# An antibody against the editing domain of a threonyl-tRNA synthetase

Let us begin with a serine. It sat in a loop of the target, with a run of acidic residues on one side and an asparagine on the other, and the antibody's VL CDR3 gathered around it. The target was a threonyl-tRNA synthetase editing domain-containing protein from the Asgard group.

Its sequence was: MRFLSFHCSHFNYQVKSKSRSKIIEEISSTNQKGTLDNSLVLFITVEKRDEDDSNIIPNALIEIQNISSQINVKNIVILSFAHLFGKLSSPKFSFQTLKELEEALEQNNFKTLRPPFGWFNEIELRAKGHPLSRISRIID

The starting antibody Fv was: VH: EVQLLESGGGLVQPGGSLRLSCAASGFTVSSSSMNWVRQAPGKGLEWVSSITRLTGNTYYADSVKGRFTISRDNSKNTLYLQMNSLRAEDTAVYYCAGRPELQGLDVWGQGTTVTVSS VL: DIQMTQSPSSLSASVGDRVTITCRSSQRVKRDLNWYQQKPGKAPKLLIFVASELQSGVPSRFRGSGSETDFTLTISGLQPEDSATYYCQQDKRYPWTFGGGTKVEIK

The two are predicted to dock like this:
């Protein structure tokens, strides 16, 4: 699993159109758009090798907790993002993995926002300008 | 008290089928990765199959892939192993075991014996 | 697949001895290695998880160490009840794999 993170003062999204993904998450009045300010915004690639990693979620949780404690943030945005130079997992595995990560974060007292999988979303964010405001990780 | 109790073992001919059950008490099977581990007579431990706690993804040892199916019924708090096309090398004690996150297999049943013989 | 090579396959030691069992993985498993004790006719019992964490109720004479590919279980002050077979197991990646076991006998 790979992610690029931004510590943001502001984040919002709005669903625009379907991607070519074989997995398209259902849209309702509750997930068409959303906002989560003062957040750690995660651009996450779920990789093919993650399909066999029995510890990918707890290890991802540990890394996110470490970053969160350093920047004192409890709001997490979870974005599916396929362009971090990894061999991609199946769309089904990616969707399930991002849902599991969301659940694990909420069980650990984080507030989450996860734009729906399989959609092109318009996003707006304001990233802060401190040394830890942009962090990348490979979780293997 | 946390307990796992396997059942469904027995004597079966090659090519036959058995369904193993593992009843859990004191915890919910959906809150733990659930697993089957077997041990042939006089041999070491062999992992057979796992089902993940949240999404229910299933994994199998190459030796059983395509013949065995792991499943769970959360309403009955029970784990299953459907074993088809049984072979002599499947003869073993089959253990059911639970694994919480990053803690190894900390809960085991006493095992059920499967004997595949003509 | 990740192969686990455990050594020795058996050993004989006296009460009070320090016993060392090694486990080597064919690929990196970070700290995702567990140790189990199995007595004849019984299910395995978890001793150590995450390479070095002692399971609740396990005596402090058991110690796990190592990371990546090389791991050790140490029993300091061997007791009669420690006569058993010990297994390492990686749970980093499916398929999960066990070492071949180490039978510990008391002289």
């Amino acid at each position: 699993m790979r992610f690029l993170s931004f510590h943001c003062s502001h984040f919002n999204y709005q669903v625009k159109s379907k991607s070519r993904s074989k997995i398209i998450e259902e849209i309702s009045s509750t997930n068409q758009k959303g906002t989560l300010d003062n957040s750690l915004v995660l651009f996450i690639t779920v990789e093919k090798r993650d399909e066999d990693d029995s510890n990918i979620i707890p290890n991802a949780l540990i890394e996110i907790q470490n970053i969160s404690s350093q920047i004192n943030v409890k709001n997490i945005v979870i974005l599916s993002f396929a362009h971090l130079f990894g061999k991609l997992s199946s769309p089904k595995f990616s969707f399930q993995t991002l849902k599991e990560l969301e659940e694990a974060l909420e069980q650990n007292n984080f507030k989450t926002l996860r734009p729906p999988f399989g959609w092109f979303n318009e996003i707006e964010l304001r990233a802060k300008g401190h040394p830890l405001s942009r962090i990348s990780r490979i979780i293997d | 008290e946390v307990q796992l109790l396997e059942s469904g073992g027995g004597l079966v001919q090659p090519g036959g089928s058995l369904r193993l059950s593992c009843a859990a008490s004191g915890f919910t099977v959906s809150s733990s990765s659930m697993n089957w581990v077997r041990q042939a007579p006089g041999k070491g431990l062999e992992w057979v199959s796992s089902i993940t706690r949240l999404t229910g993804n299933t994994y199998y040892a190459d030796s059983v892939k395509g013949r065995f199916t792991i499943s769970r019924d959360n309403s009955k708090n029970t784990l299953y192993l459907q074993m088809n096309s049984l072979r002599a090398e499947d003869t073993a004690v089959y253990y059911c075991a639970g694994r919480p996150e990053l803690q190894g297999l900390d809960v085991w049943g006493q095992g059920t014996t499967v004997t595949v013989s003509s | 697949d990740i192969q686990m090579t455990q050594s020795p396959s058996s050993l004989s030691a006296s009460v009070g001895d320090r016993v060392t069992i090694t486990c080597r993985s064919s690929q990196r498993v970070k700290r995702d290695l567990n140790w189990y004790q199995q007595k004849p006719g019984k299910a395995p019992k978890l001793l150590i998880f995450v390479a070095s964490e002692l399971q609740s109720g396990v005596p402090s004479r058991f110690r796990g160490s190592g990371s990546e590919t090389d791991f050790t279980l140490t029993i300091s002050g061997l007791q009669p009840e420690d006569s058993a077979t010990y297994y390492c197991q990686q749970d980093k990646r499916y398929p999960w794999t066990f070492g071949g076991g180490t039978k510990v006998e008391i002289k």

Nothing here was measured: the structures were predicted, and every effect on binding was computed from a model's assessment of the interface. Residues are numbered sequentially along each chain, with no antibody numbering scheme.

That serine was Ser54, and the target stretch from Asp52 to Asn55 was held mostly by VL. Basic VL residues also reached the target's last residue, Asp140, while VH CDR2 rested on a target helix bearing Gln96, Glu100 and Glu103. Each variant was made from the best design so far, which I will call the template, and compared with it.

## VH CDR2 and the CDR3 loops

The first variant had isoleucine in place of VH Leu54, in CDR2, and came out behind in the prediction. Leucine had rested against target Glu100 and Glu103, and isoleucine did too. Elsewhere, VH Glu101 lost its contact with target Pro58, but the contacts at the changed position did not explain the result.

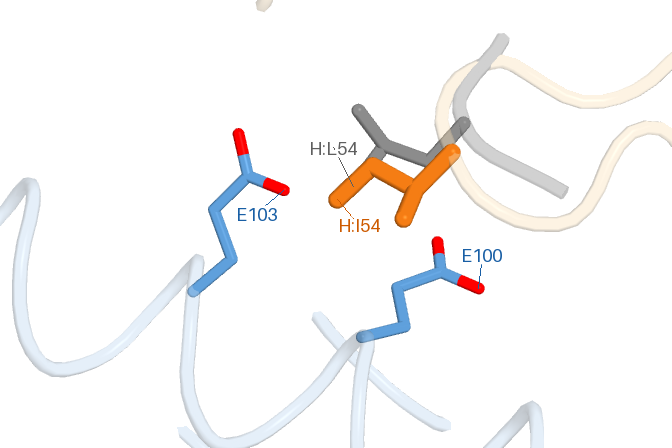
Isoleucine in place of VH Leu54, with the old side chain in gray, the new one in orange, and target Glu100 and Glu103 in blue. Throughout, dashed lines are the polar contacts of just the one model drawn; a bond that most other predictions lack is treated as absent in the text.

Valine in place of VH Leu54 also came out behind. This shorter side chain reached target Glu100 but not Glu103, and VH Glu101 again left target Pro58. Isoleucine and valine both branch right beside the backbone, so perhaps leucine, which branches farther out, fitted this spot more comfortably.

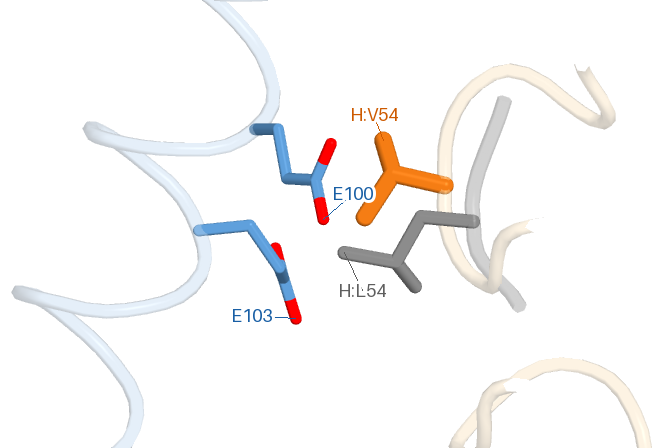
Valine in place of VH Leu54, beside target Glu100 and Glu103.

Next came glycine in place of VH Leu102, leucine in place of VL Lys30 and proline in place of VL Tyr94, and the prediction put this variant far behind. In the template, Leu102 in VH CDR3 had lain against target Asn55 and Pro58, and Lys30 in VL CDR1 had formed a salt bridge with target Asp140. Tyr94 in VL CDR3 had covered target Asp52 and Ser54, bonding to Asp52 backbone to backbone. The variant could not be placed on the target with confidence. Glycine has no side chain, leucine no charge and proline no backbone hydrogen to donate, so any of them might have contributed.

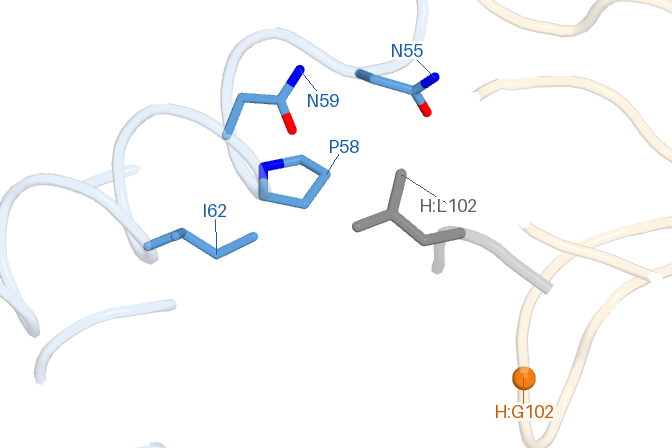
Glycine in place of VH Leu102, overlaid on the template's pose, with target Asn55, Pro58, Asn59 and Ile62.

With aspartate in place of VH Thr52, in CDR2, the design came out far behind. Threonine had made no consistent contact with the target, and the variant gave no reliable complex to inspect. A negative charge near target Glu100 may have been unwelcome, or the loop may have depended on threonine for its shape.

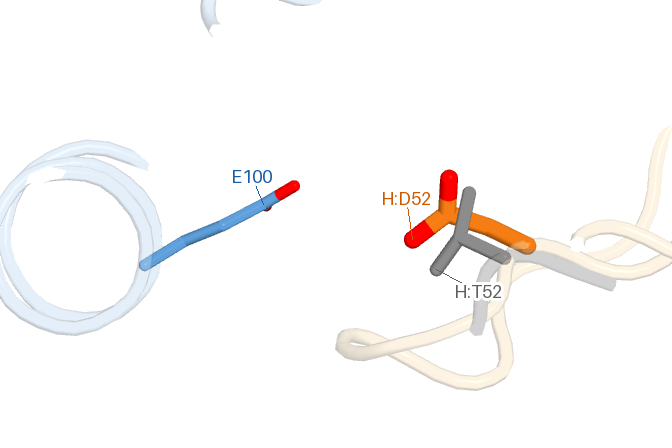
Aspartate in place of VH Thr52, with target Glu100.

Another variant combined leucine in place of VH Thr52, valine in place of VH Glu101 and methionine in place of VL Tyr94, and it fell far behind in the prediction. Glu101 had touched target Pro58, and Tyr94 target Asp52 and Ser54. Once more the antibody's placement was uncertain, so I cannot tell you what the replacements did or which one mattered.

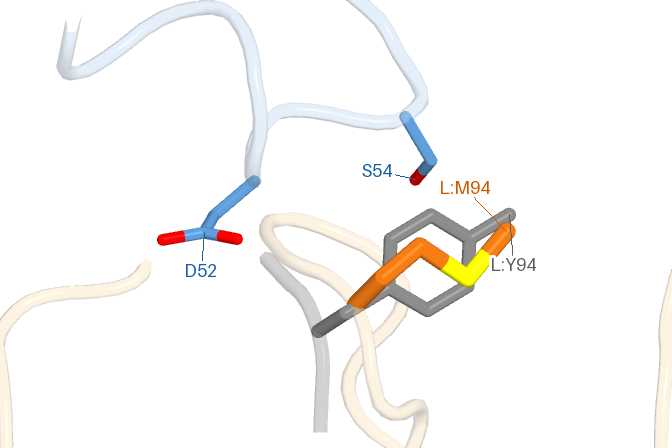
Methionine in place of VL Tyr94, with target Asp52 and Ser54.

Tyrosine in place of VH Leu102 came out ahead in the prediction. Leucine had touched target Asn55 and Pro58, whereas tyrosine kept only Pro58. VH Glu101 also left Pro58, and VL Lys30 lost its salt bridge to target Asp140, so the contacts alone did not account for the gain. Aromatic rings often sit well against proline, and that may have helped. This variant became the template.

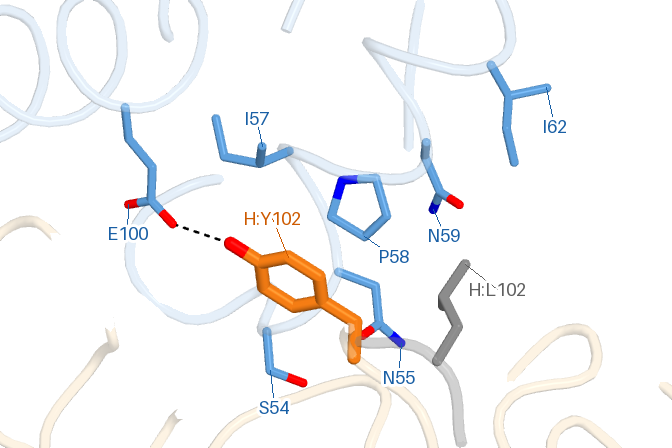
Tyrosine in place of VH Leu102, among target residues including Asn55, Pro58 and Glu100.

## VL and the acidic stretch around the serine

When leucine stood in place of VL Asp32, in CDR1, the variant came out behind. Aspartate had hydrogen-bonded to target Asn55, while leucine could only lean against it. VL Arg28 also lost its salt bridge with target Asp140. A reasonable inference is that the asparagine's amide was better served by a polar partner.

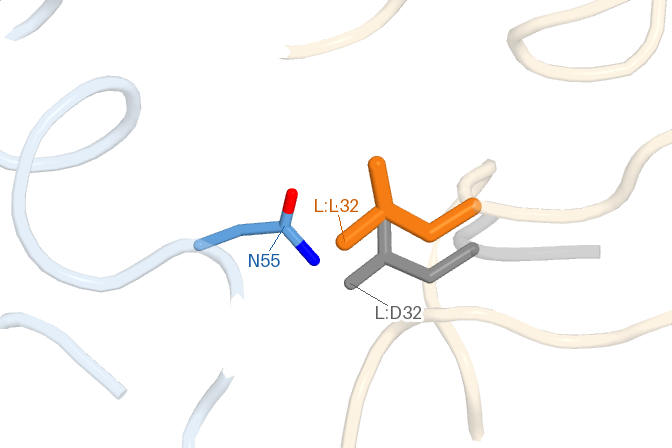
Leucine in place of VL Asp32, beside target Asn55.

Lysine in place of VL Arg28, in the same loop, came out about level with the template, which was retained. Arginine had paired with target Asp140, and lysine held no lasting contact at all. Notice that a salt bridge disappeared at little predicted cost, as can happen when water is able to satisfy both charges.

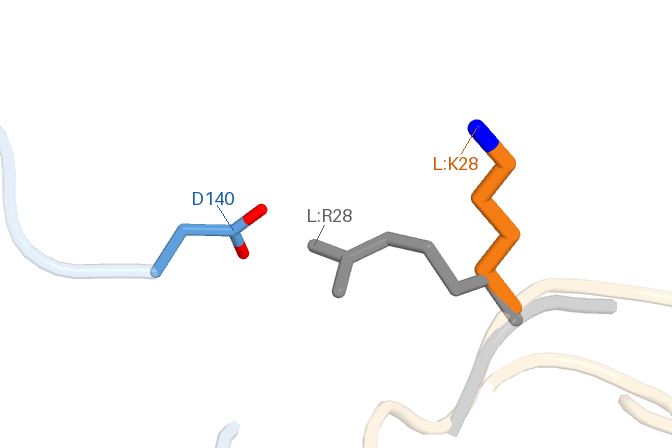
Lysine in place of VL Arg28, with target Asp140.

Then came lysine in place of VH Arg53, leucine in place of VH Tyr102 and isoleucine in place of VL Arg93, a combination that landed far behind in the prediction. VH position 53 merely went from grazing target Gln107 to grazing Glu100. Leucine at VH 102 still met target Pro58, though it undid the earlier gain. Arg93 had offered a hydrogen bond to the backbone of target Arg49 and a salt bridge to Asp52; isoleucine instead laid a hydrocarbon against target Asp52 and Asp53. That looked a poor match for acidic residues, but its share of the loss was not isolated.

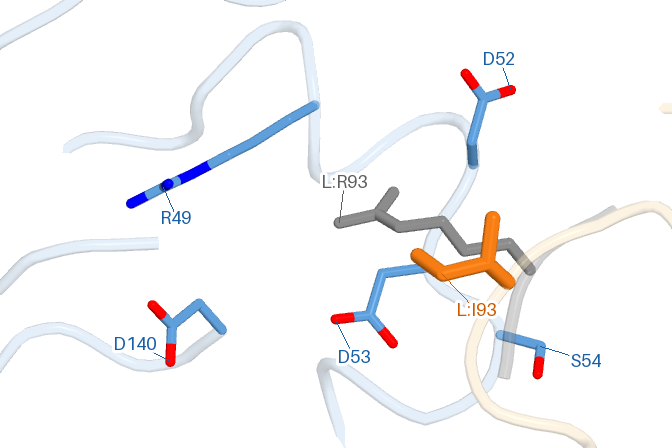
Isoleucine in place of VL Arg93, with target Arg49, Asp52, Asp53, Ser54 and Asp140.

Phenylalanine in place of VH Arg99, arginine in place of VL Lys30 and serine in place of VL Lys92 together came out far behind. In VH CDR3, Arg99 had hydrogen-bonded to target Asn55, and phenylalanine found no stable partner. In VL CDR3, serine preserved the backbone bonds to target Ser54 but lacked lysine's salt bridge to Asp53 and its bond to the backbone of Asp140. The new VL Arg30 took up both of those interactions, where Lys30 had only brushed the target, and VL Arg28 also bonded to the Asp140 backbone. Those additions evidently did not compensate.

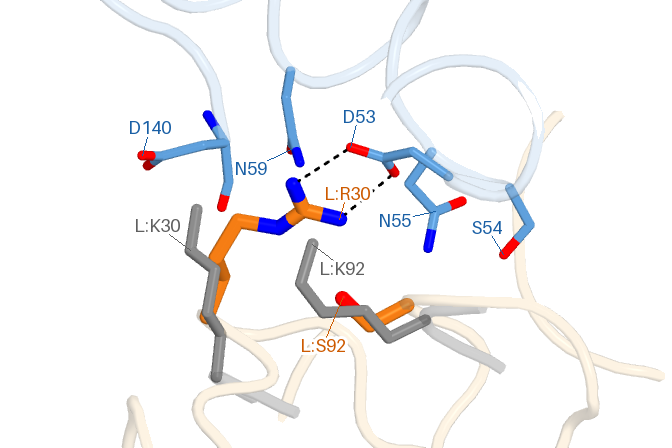
Serine in place of VL Lys92 and arginine in place of VL Lys30, with target residues including Asp53, Ser54 and Asp140.

A single change, glutamine in place of VL Lys92, left the design behind in the prediction. The backbone bonds to target Ser54 survived again, and the links to target Asp53 and Asp140 went again. Meanwhile VL Lys30 replaced VL Arg28 as the salt-bridge partner of Asp140. Glutamine is long and polar but neutral, which suggested that lysine's positive charge mattered here.

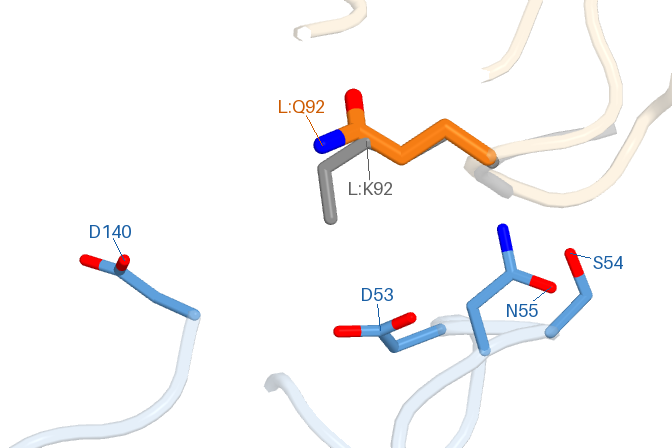
Glutamine in place of VL Lys92, with target Asp53, Ser54, Asn55 and Asp140.

Farther along that loop, arginine in place of VL Tyr94 came out behind. It kept the backbone bond to target Asp52 and the contact with Ser54, but no longer packed against Asp52. VH Tyr59 also lost its hydrogen bond to the backbone of target Glu51. So an acidic neighbourhood did not make a positive charge useful at every position.

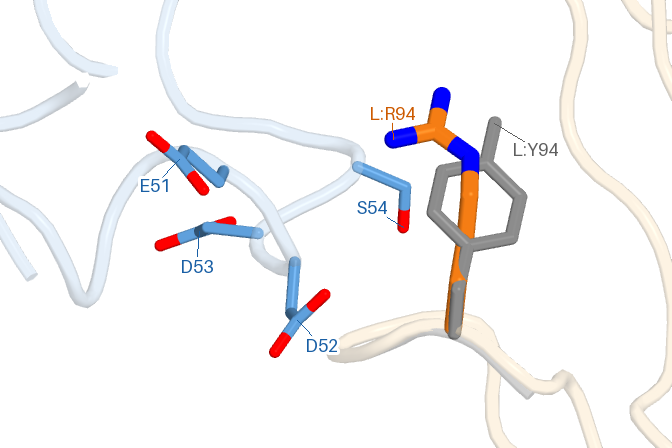
Arginine in place of VL Tyr94, with target Glu51, Asp52, Asp53 and Ser54.

With valine in place of VL Tyr94, the variant came out far behind. The backbone bond and the packing at target Asp52 remained, but the contact with Ser54 was gone. Tyrosine's broad ring had spanned both residues, while arginine and valine each covered only part of that surface, which probably explains why neither matched it.

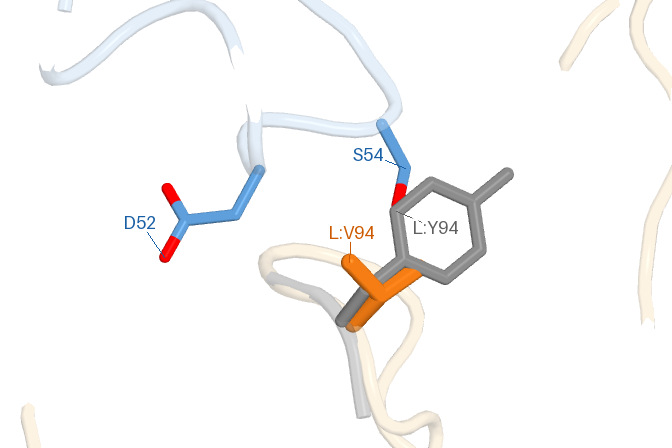
Valine in place of VL Tyr94, beside target Asp52 and Ser54.

## The target helix and the CDR1 loops

Aspartate in place of VH Ser33, phenylalanine in place of VH Asn57 and asparagine in place of VL Arg31 arrived together, and the prediction put them ahead. In VH CDR2, Asn57 had hydrogen-bonded to target Gln96, whereas phenylalanine settled against both Gln96 and Phe93, giving an aromatic residue of the target an aromatic partner. Neither CDR1 position had been in steady contact before; now VH Asp33 just grazed target Ser54, and VL Asn31 stayed clear. VL Arg28 lost its salt bridge to target Asp140. The new ring was a tempting explanation, but this variant could not apportion credit. All three changes entered the template.

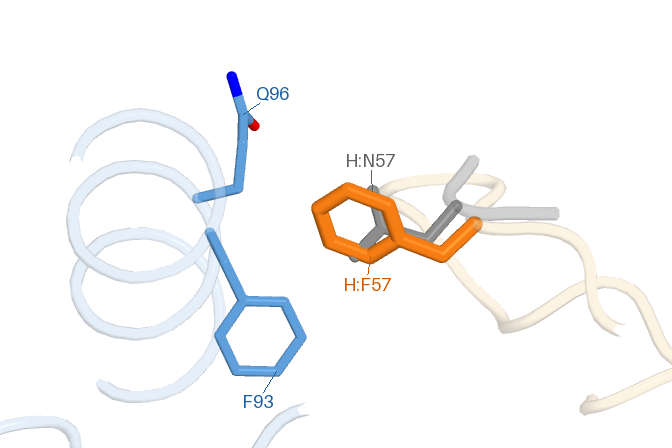
Phenylalanine in place of VH Asn57, with target Phe93 and Gln96.

A variant with leucine in place of VH Asp33, phenylalanine in place of VH Tyr102 and glutamate in place of VL Asp32 came out behind. Leucine lost the faint contact with target Ser54. In this template Tyr102 hydrogen-bonded to target Glu100, and phenylalanine, lacking the hydroxyl, kept only the packing against Pro58. Glutamate bonded to target Asn55 and Asn59 but carried its negative charge close to Asp53. The missing hydroxyl and the repulsion were both plausible costs, though neither was tested alone.

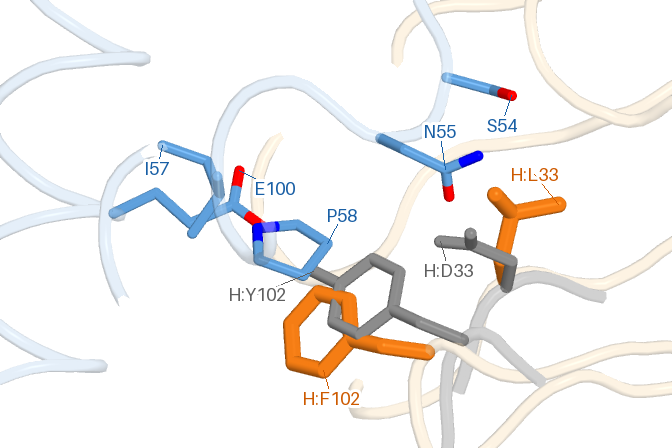
Phenylalanine in place of VH Tyr102 and leucine in place of VH Asp33, with target residues including Ser54, Pro58 and Glu100.

Glutamate in place of VH Phe57 fell behind in the prediction. It hydrogen-bonded to target Gln96 but gave up the ring's packing against Phe93 and Gln96. New contacts from VL Arg93 to target Asp52 and Asp53 did not make up the difference. This supported the idea that nonpolar packing suited this part of the helix better than a polar bond did.

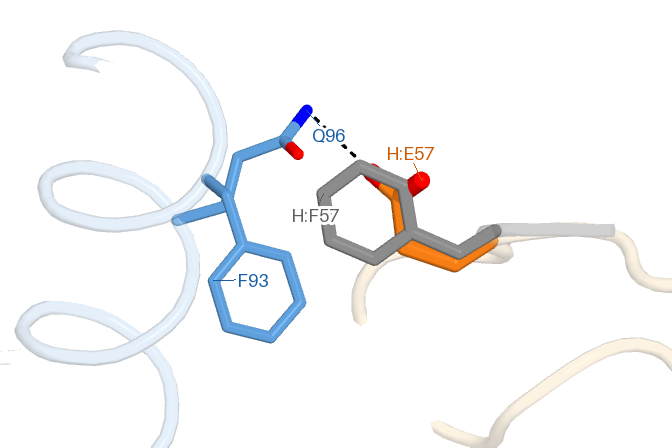
Glutamate in place of VH Phe57, with target Phe93 and Gln96.

## The whole interface

The best design carried aspartate in place of VH Ser33, phenylalanine in place of VH Asn57, tyrosine in place of VH Leu102 and asparagine in place of VL Arg31. It came out far ahead of the starting antibody in the prediction, and its interface was modelled with confidence.

Its sequence was: VH: EVQLLESGGGLVQPGGSLRLSCAASGFTVSSSDMNWVRQAPGKGLEWVSSITRLTGFTYYADSVKGRFTISRDNSKNTLYLQMNSLRAEDTAVYYCAGRPEYQGLDVWGQGTTVTVSS VL: DIQMTQSPSSLSASVGDRVTITCRSSQRVKNDLNWYQQKPGKAPKLLIFVASELQSGVPSRFRGSGSETDFTLTISGLQPEDSATYYCQQDKRYPWTFGGGTKVEIK

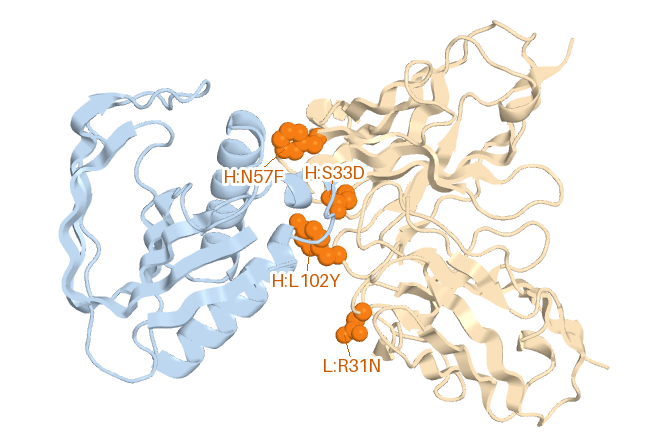
The whole final complex, with the target in pale blue, the antibody in pale orange and the side chains that differ from the start as orange spheres.

So what did this target want from a binder? The predictions favored a VL CDR3 fitted closely to target Asp52 through Asn55, with hydrogen bonds from the backbones of VL Asp91, Lys92 and Tyr94, and with VL Trp96 against Ser54. They favored a positive side chain at VL 92 facing target Asp53, probably another at VL 93 facing Asp52, and a broad ring at VL 94. Target Asn55 kept polar partners in VL Asp32 and VH Arg99, though only Asp32 was tested alone.

On the VH side, the predictions favored tyrosine at 102, against target Pro58 and within reach of Glu100, phenylalanine at 57 against target Phe93 and Gln96, and leucine at 54 beside target Glu103. Salt bridges from VL CDR1 to target Asp140 appeared dispensable.

The predictions went against isoleucine or valine at VH 54, acidic side chains at VH 52 or 57, leucine at VL 32, a neutral residue at VL 92, and replacements at VL 94 that no longer spanned both target Asp52 and the serine we began with.